Nanobody variants against a bacterial HEPN domain-containing protein

The binder covers a largely helical surface of its target, a bacterial HEPN domain-containing protein. Tyrosines and aliphatic side chains lie among charged residues on this surface, and an adjoining loop offers further polar groups. The binder is a nanobody (VHH) of 123 residues.

Target sequence: MWLLMNNREKYEYWLDIAEYDLETARANYGSNRYLYVVFMCQQAVEKIVKGLHVLYIGEEADRTHNIARVFNKIFNKEENSKIIIDKEFDNKAKEYMDFFGELLYYYIAERYPSYKEKLSTVISKDKAKSVLDKSEEVFVWLKSLSQYKG

Starting nanobody: EVQLLESGGGEVQPGGSLRLSCAASGFTLSNGINSWYRQAPGKQREWVSTIYYKELAAYAESVKGRFTISRDNAKNTLYLQMSSLRAEDTAVYYCATDRPEFDDDEDRLKDYWGQGTLVTVKP

In silico complex, binder last:
Amino acid sequence: MWLLMNNREKYEYWLDIAEYDLETARANYGSNRYLYVVFMCQQAVEKIVKGLHVLYIGEEADRTHNIARVFNKIFNKEENSKIIIDKEFDNKAKEYMDFFGELLYYYIAERYPSYKEKLSTVISKDKAKSVLDKSEEVFVWLKSLSQYKG
Amino acid sequence: EVQLLESGGGEVQPGGSLRLSCAASGFTLSNGINSWYRQAPGKQREWVSTIYYKELAAYAESVKGRFTISRDNAKNTLYLQMSSLRAEDTAVYYCATDRPEFDDDEDRLKDYWGQGTLVTVKP
């Protein structure tokens, strides 16, 4: 099935699993599982950016969890950034690159038990909500970037 | 090459303060998780503090409220501000970084350690 899919179809697959992860983040917020809120946000954003990589580049992204690196591989190419008609693209990309860096820490913490234990003591409800809200905002923006590439 | 170099240790009276620094070269501190550890003579090395993102930090119970970990990304330097020092804080303090290698096929943390800086709290 995957080998028969075009780049848009592969992006839609990535988007579908990314949306599932974002729903899981929302569910964890409602269940007071705040460490898992921020982890699932990282997963959701990583997946939609990897979907954009397939859409724009035509190849699967590297097996990294560094979202900023994947994003830059797409949009540091002038042919990809110049077709974006969003006036706020440069400003949003700069702002969201910092957030991608933040999300990497949440992946690391979940993966490694000593960091997971320590981090779980300091992720508050307010922090989890902030990360979730930012992830929702970023996700909507990233999804909108699929409209510029056929 | 990756290097971590601690400084700021010394002798201090009980109740005093010191600020430890850890200058990193060969990599960017904010691409990893940064920690302070300490080892008193004849004791096992113990965790002191870890910084994740900006001010998001965790502390050992024995130092909570007295020590503050911070990072200056422009200077690529990790700090430990120590206050209300006690005799039991006497130790060699180590800067440590766990750097992820997520760019490769396998997710791994590679640990890097400094040589340590001695803090002595006088009786």

All structures and outcomes here are model predictions, untested by experiment. Numbering is sequential along each chain and follows no antibody scheme. Each variant is made from the running best, initially the starting nanobody, and is compared with it.

1. R108G removes the side chain of binder Arg108, a CDR3 residue that only grazes target Tyr112. The variant underperforms in silico and is set aside. No reliable bound structure emerges, so contacts cannot explain the result. Glycine may make the loop too flexible to hold its shape.

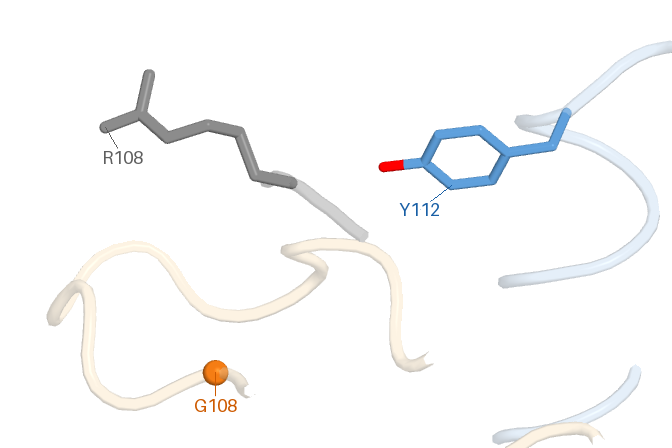
R108G near target Tyr112, with the variant laid onto the earlier design's pose; in close-ups the old side chain is gray, the new one orange and target residues blue. Here and below, any dashes link polar atoms that lie close in one sampled model; the text goes by what most predictions agree on, which may be fewer bonds.

2. Y53D replaces a CDR2 tyrosine that hydrogen-bonds to target Asp98 and rests against Glu102 and Tyr105. The substitution is predicted to weaken binding, and the tyrosine stays. The variant's placement on the target is uncertain, but losing the ring and bringing a negative charge toward acidic residues are both plausible costs.

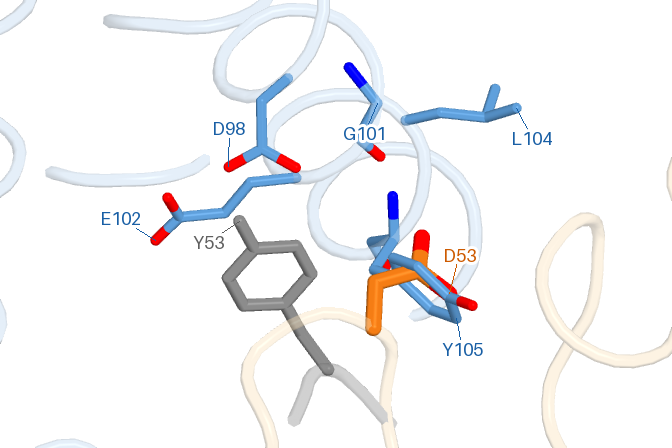
Y53D laid onto the earlier design's pose, with target Asp98, Glu102 and Tyr105.

3. Y53N exchanges the same tyrosine, with its contacts to target Asp98, Glu102 and Tyr105, for a neutral amide. This variant also underperforms in silico and is dropped, again without a dependable pose. Since asparagine carries no charge, repulsion alone cannot account for both results. The ring's reach and packing surface probably matter.

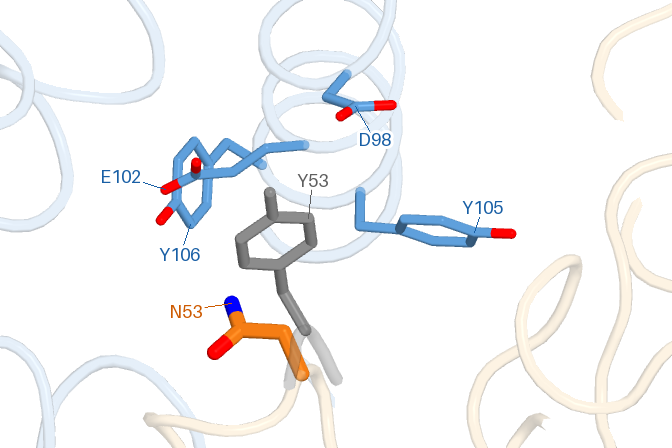
Y53N with target Asp98, Glu102, Tyr105 and Tyr106.

4. Y52G strips the side chain from binder Tyr52 in CDR2, which lies against target Tyr115 and Leu119 and hydrogen-bonds to their backbone. Binding is predicted to weaken, so the starting nanobody remains the running best. The model settles on no clear arrangement, although glycine could supply neither the ring nor its hydroxyl.

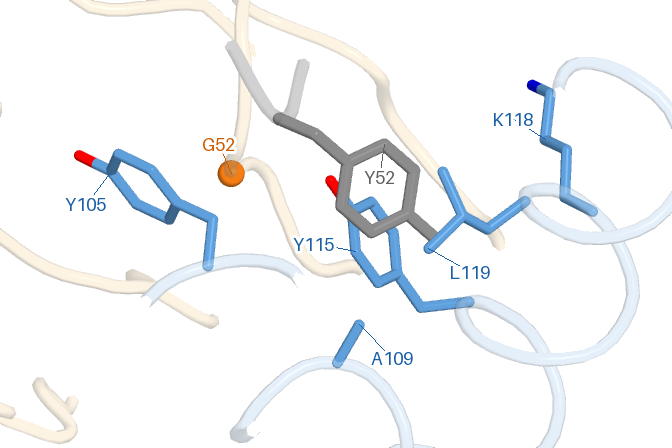
Y52G with target Tyr105, Ala109, Tyr115, Lys118 and Leu119.

5. P100L puts leucine in place of a CDR3 proline that touches target Ile108. The variant outperforms the start by a wide margin in silico and becomes the running best. Leu100 keeps that contact and also reaches target Tyr107. Nearby, binder Phe102 gains contact with target Asp62 and Thr64, and binder Asp107 with Thr64. The salt bridge from binder Lys54 to target Asp98 disappears, as does the contact of binder Leu109 with target Tyr115. A larger nonpolar side chain, together with release from proline's backbone constraint, may let CDR3 fit more closely.

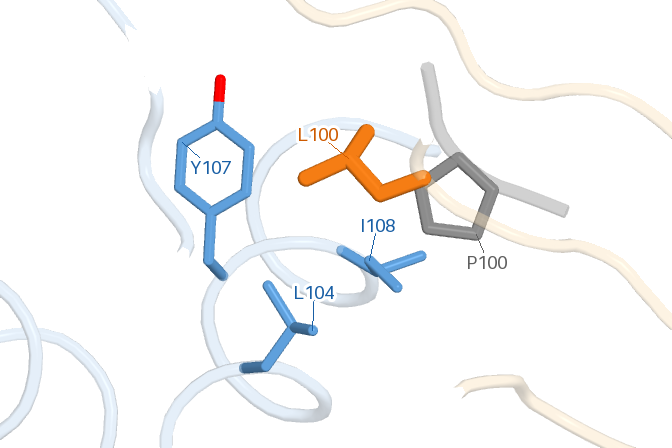
P100L with target Leu104, Tyr107 and Ile108.

6. I33F introduces an aromatic ring in CDR1, where isoleucine sits against target Tyr105, Ile108 and Tyr115. It is predicted to weaken binding greatly and is not kept. Phe33 retains these partners and adds target Ala109, while binder Leu100 shifts from target Tyr107 to Leu104. The ring may crowd the neighboring packing; touching more residues does not ensure a better fit.

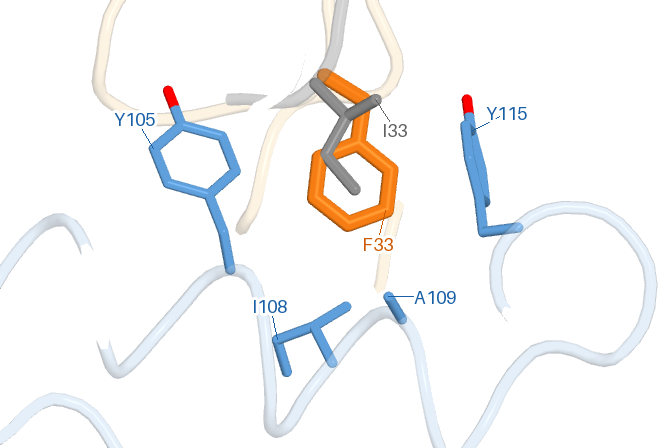
I33F with target Tyr105, Ile108, Ala109 and Tyr115.

7. Y52W enlarges binder Tyr52, which now touches target Tyr105 and bonds to it through its own backbone, besides its links to Tyr115 and Leu119. The variant underperforms in silico, leaving the running best unchanged. Tryptophan covers the same residues plus target Lys118, but makes none of the hydrogen bonds. Extra surface apparently cannot replace them.

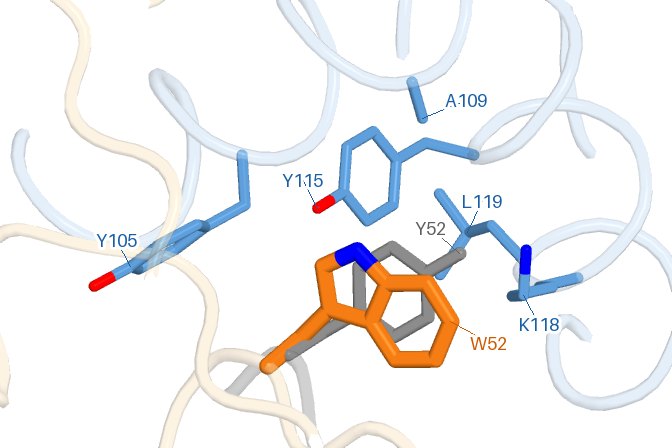
Y52W with target Tyr105, Tyr115, Lys118 and Leu119.

8. N31G removes a CDR1 side chain that only brushes target Leu104 and Tyr105. The substitution is predicted to strengthen binding, and the running best becomes N31G/P100L. Gly31 is just as lightly engaged, and the bond from the backbone of binder Tyr52 to target Tyr105 is lost, so the contacts do not explain the gain. Glycine may permit a more favorable loop conformation.

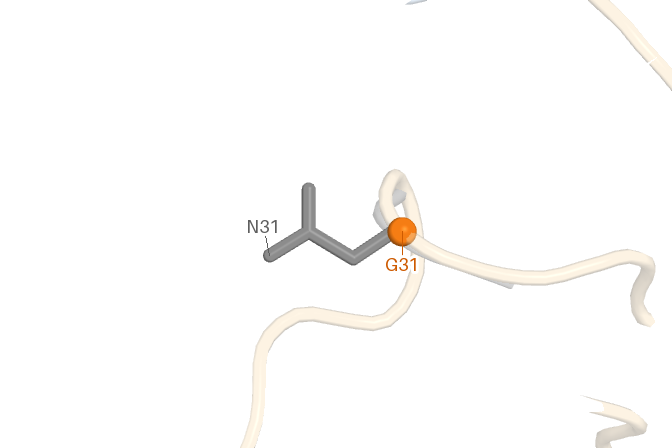
N31G, with no target residue close enough to be drawn.

9. F102Y adds a hydroxyl to binder Phe102 in CDR3, whose ring lies across target Asp62, Arg63, Thr64 and Arg69. Predicted binding is about the same, and phenylalanine is retained. Tyrosine keeps these contacts except the one with Arg63 and forms no hydrogen bond to the target. The hydroxyl seems to be tolerated without contributing.

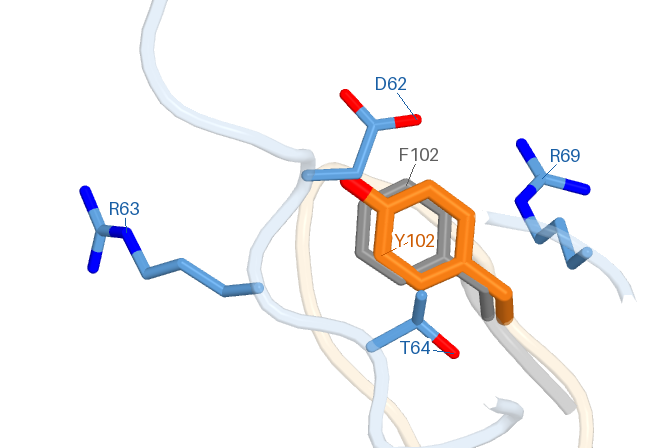
F102Y with target Asp62, Arg63, Thr64 and Arg69.

10. Y52V places a short, branched side chain where binder Tyr52 meets target Tyr105, Tyr115 and Leu119 and bonds to the target backbone. In silico, the variant underperforms severely, and it is discarded. Valine still touches target Tyr105 and Leu119 but loses Tyr115 and the hydrogen bonds. Binder Thr50 and Leu56 lose packing too, suggesting a wider loosening of CDR2 that the returning salt bridge of binder Lys54 does not offset.

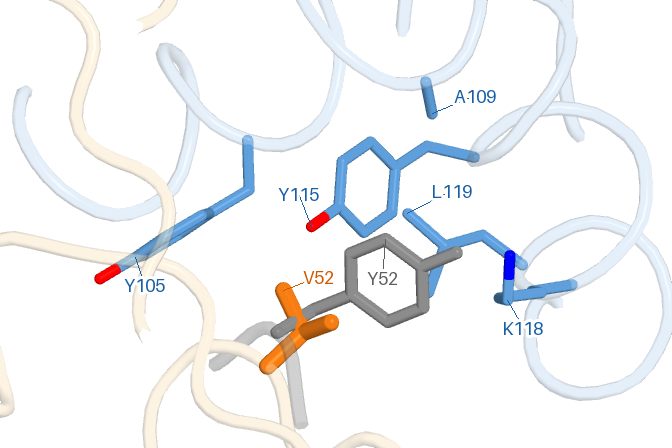
Y52V with target Tyr105, Tyr115 and Leu119.

11. F102W gives a larger ring system to the CDR3 position that contacts target Asp62, Arg63, Thr64 and Arg69. It is predicted to weaken binding sharply, so binder Phe102 stays. Tryptophan finds no stable contact with the target. Given that tyrosine is tolerated, this site probably accommodates a single ring but not the wider indole.

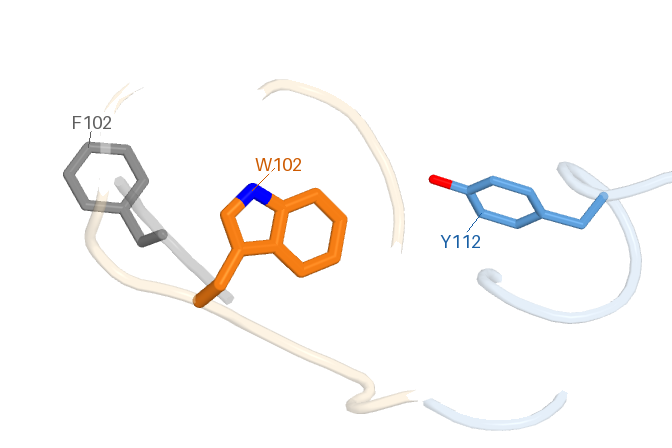
F102W with target Tyr112, the old binder laid onto the new pose.

12. Y52M offers a flexible, nonpolar chain in place of the binder tyrosine that engages target Tyr105, Tyr115 and Leu119. The variant underperforms in silico and is not carried forward. Methionine touches target Lys118 and Leu119, and its backbone bonds to Tyr105, while binder Arg71 loses its bond to that residue. No replacement tried here has tyrosine's hydroxyl, which suggests that its bonds to the target backbone are important.

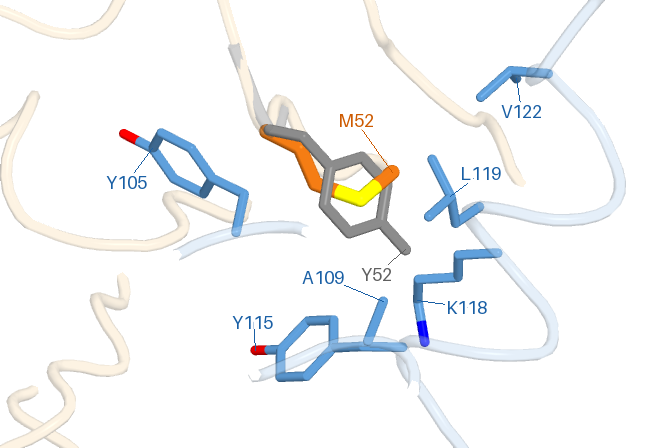
Y52M with target Tyr105, Tyr115, Lys118 and Leu119.

13. L109W enlarges a CDR3 leucine that rests on target Tyr112. Binding is predicted to weaken substantially, and leucine is kept. Tryptophan reaches no new partner, while binder Phe102 loses target Asp62, Arg63 and Arg69. The likely cost of the bulk is thus a displacement elsewhere in the same loop.

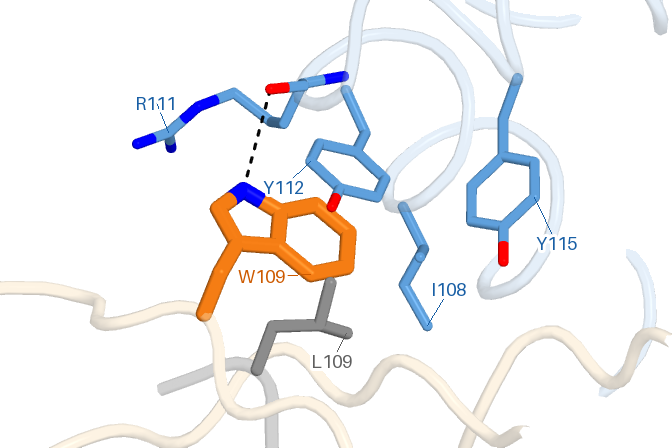
L109W with target Ile108, Arg111, Tyr112 and Tyr115.

14. A58V adds branching at binder Ala58 in CDR2, which touches target Lys118. The variant underperforms in silico, and the running best stands. Valine contacts both target Lys118 and Val122, but binder Tyr52 parts from target Tyr105. Even modest extra volume here may nudge CDR2 out of position.

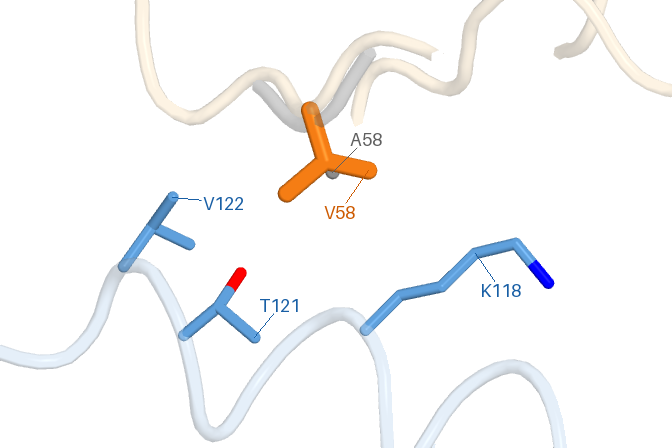
A58V with target Lys118, Thr121 and Val122.

15. D98V replaces the binder's own Asp98, a CDR3 residue that touches and hydrogen-bonds to target Tyr115. This variant outperforms in silico, making N31G/D98V/P100L the running best. Valine nestles against target Tyr112 and Tyr115, and binder Ser35 now supplies a hydrogen bond to Tyr115. Binder Ile33 gains target Ala109, though it and binder Tyr52 lose contact with target Tyr105. A nonpolar side chain probably suits these rings because it avoids the cost of burying a charge, while serine meets the polar need.

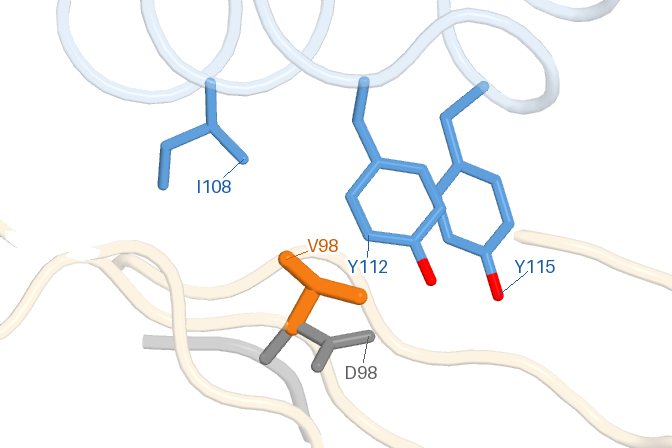
D98V with target Ile108, Tyr112 and Tyr115.

16. L109F substitutes a phenyl ring at binder Leu109, which in the running best lies against target Ile108 and Arg111. The two designs perform about equally in silico, so leucine remains. Phenylalanine keeps those contacts and adds target Tyr112, but binder Asp111 loses its packing against that tyrosine. The gains and losses may simply cancel.

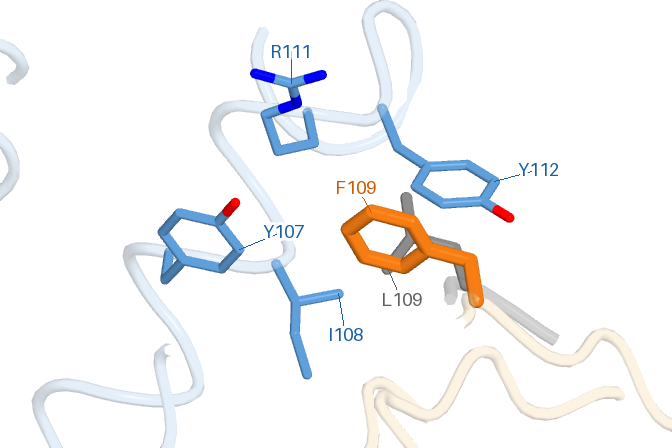
L109F with target Tyr107, Ile108, Arg111 and Tyr112.

17. I33N puts a polar amide at binder Ile33, now in contact with target Ile108, Ala109 and Tyr115. The substitution is predicted to weaken binding and is left out. Asparagine bonds to the backbone of target Tyr105 and still touches Tyr115, but gives up Ile108 and Ala109. Binder Tyr37 also loses its bond to target Tyr115. Together with I33F, this suggests a preference for a medium-sized aliphatic side chain.

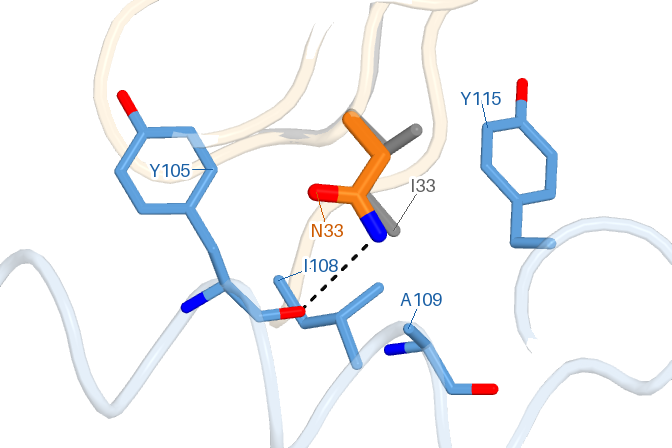
I33N with target Tyr105, Ile108, Ala109 and Tyr115.

18. A58M lengthens binder Ala58, which at this stage only skims target Lys118, Thr121 and Val122. The variant underperforms markedly in silico, and alanine is retained. Methionine presses against target Lys118 and Val122, while binder Ser35, Tyr53 and Asp111 lose packing with target Tyr115, Asp98 and Tyr112, respectively. As with valine, added local contact seems to come at the expense of the fit elsewhere.

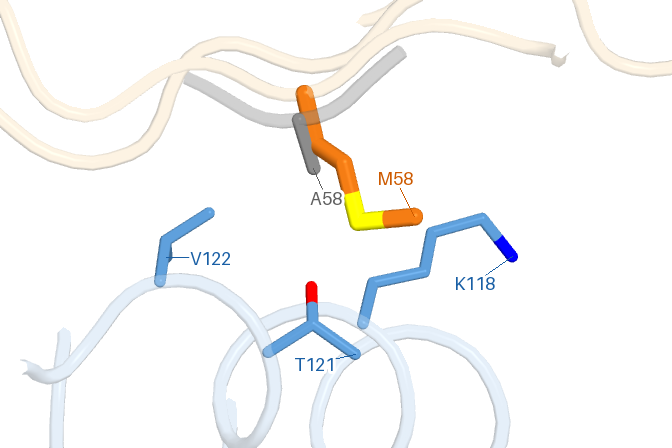
A58M with target Lys118, Thr121 and Val122.

The best design overall is N31G/D98V/P100L. It far outperforms the starting nanobody in silico, and its interface is modelled with confidence.

Final sequence: EVQLLESGGGEVQPGGSLRLSCAASGFTLSGGINSWYRQAPGKQREWVSTIYYKELAAYAESVKGRFTISRDNAKNTLYLQMSSLRAEDTAVYYCATVRLEFDDDEDRLKDYWGQGTLVTVKP

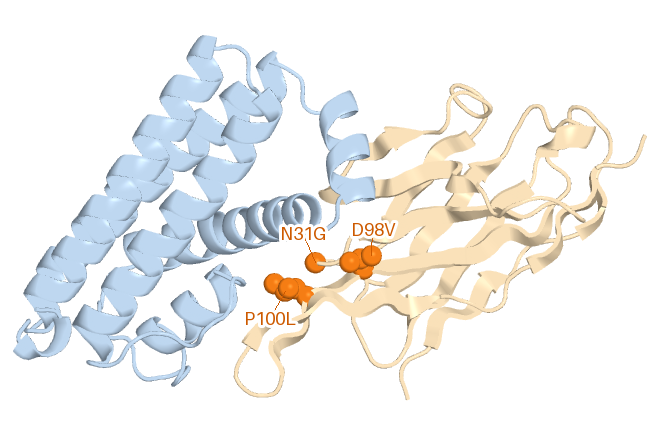
The whole final complex, with the target pale blue, the binder pale orange and the side chains that differ from the start as orange spheres.

The predictions favor a binder that covers the target's tyrosine-rich surface with moderately sized aliphatic side chains. Binder Leu100 lies on target Leu104, Tyr107 and Ile108, binder Ile33 on target Ile108, Ala109 and Tyr115, and binder Val98 on target Tyr112 and Tyr115. Polar partners surround this packing: binder Ser35 and Tyr37 bond to target Tyr115, binder Asp111 to target Tyr112, and binder Arg71 and the Gly31 backbone to target Tyr105. Of these partners, only position 31 is varied, and there glycine is favored over asparagine.

In CDR2, the predictions favor tyrosine at both 52 and 53, each combining ring packing with hydrogen bonding, and a small alanine at 58. In CDR3, position 102 accepts phenylalanine or tyrosine against the target's polar loop, and 109 accepts leucine or phenylalanine. The models argue against tryptophan at binder positions 52, 102 and 109, added bulk at 58, phenylalanine or asparagine at 33, nonaromatic replacements for either CDR2 tyrosine, and glycine at 108.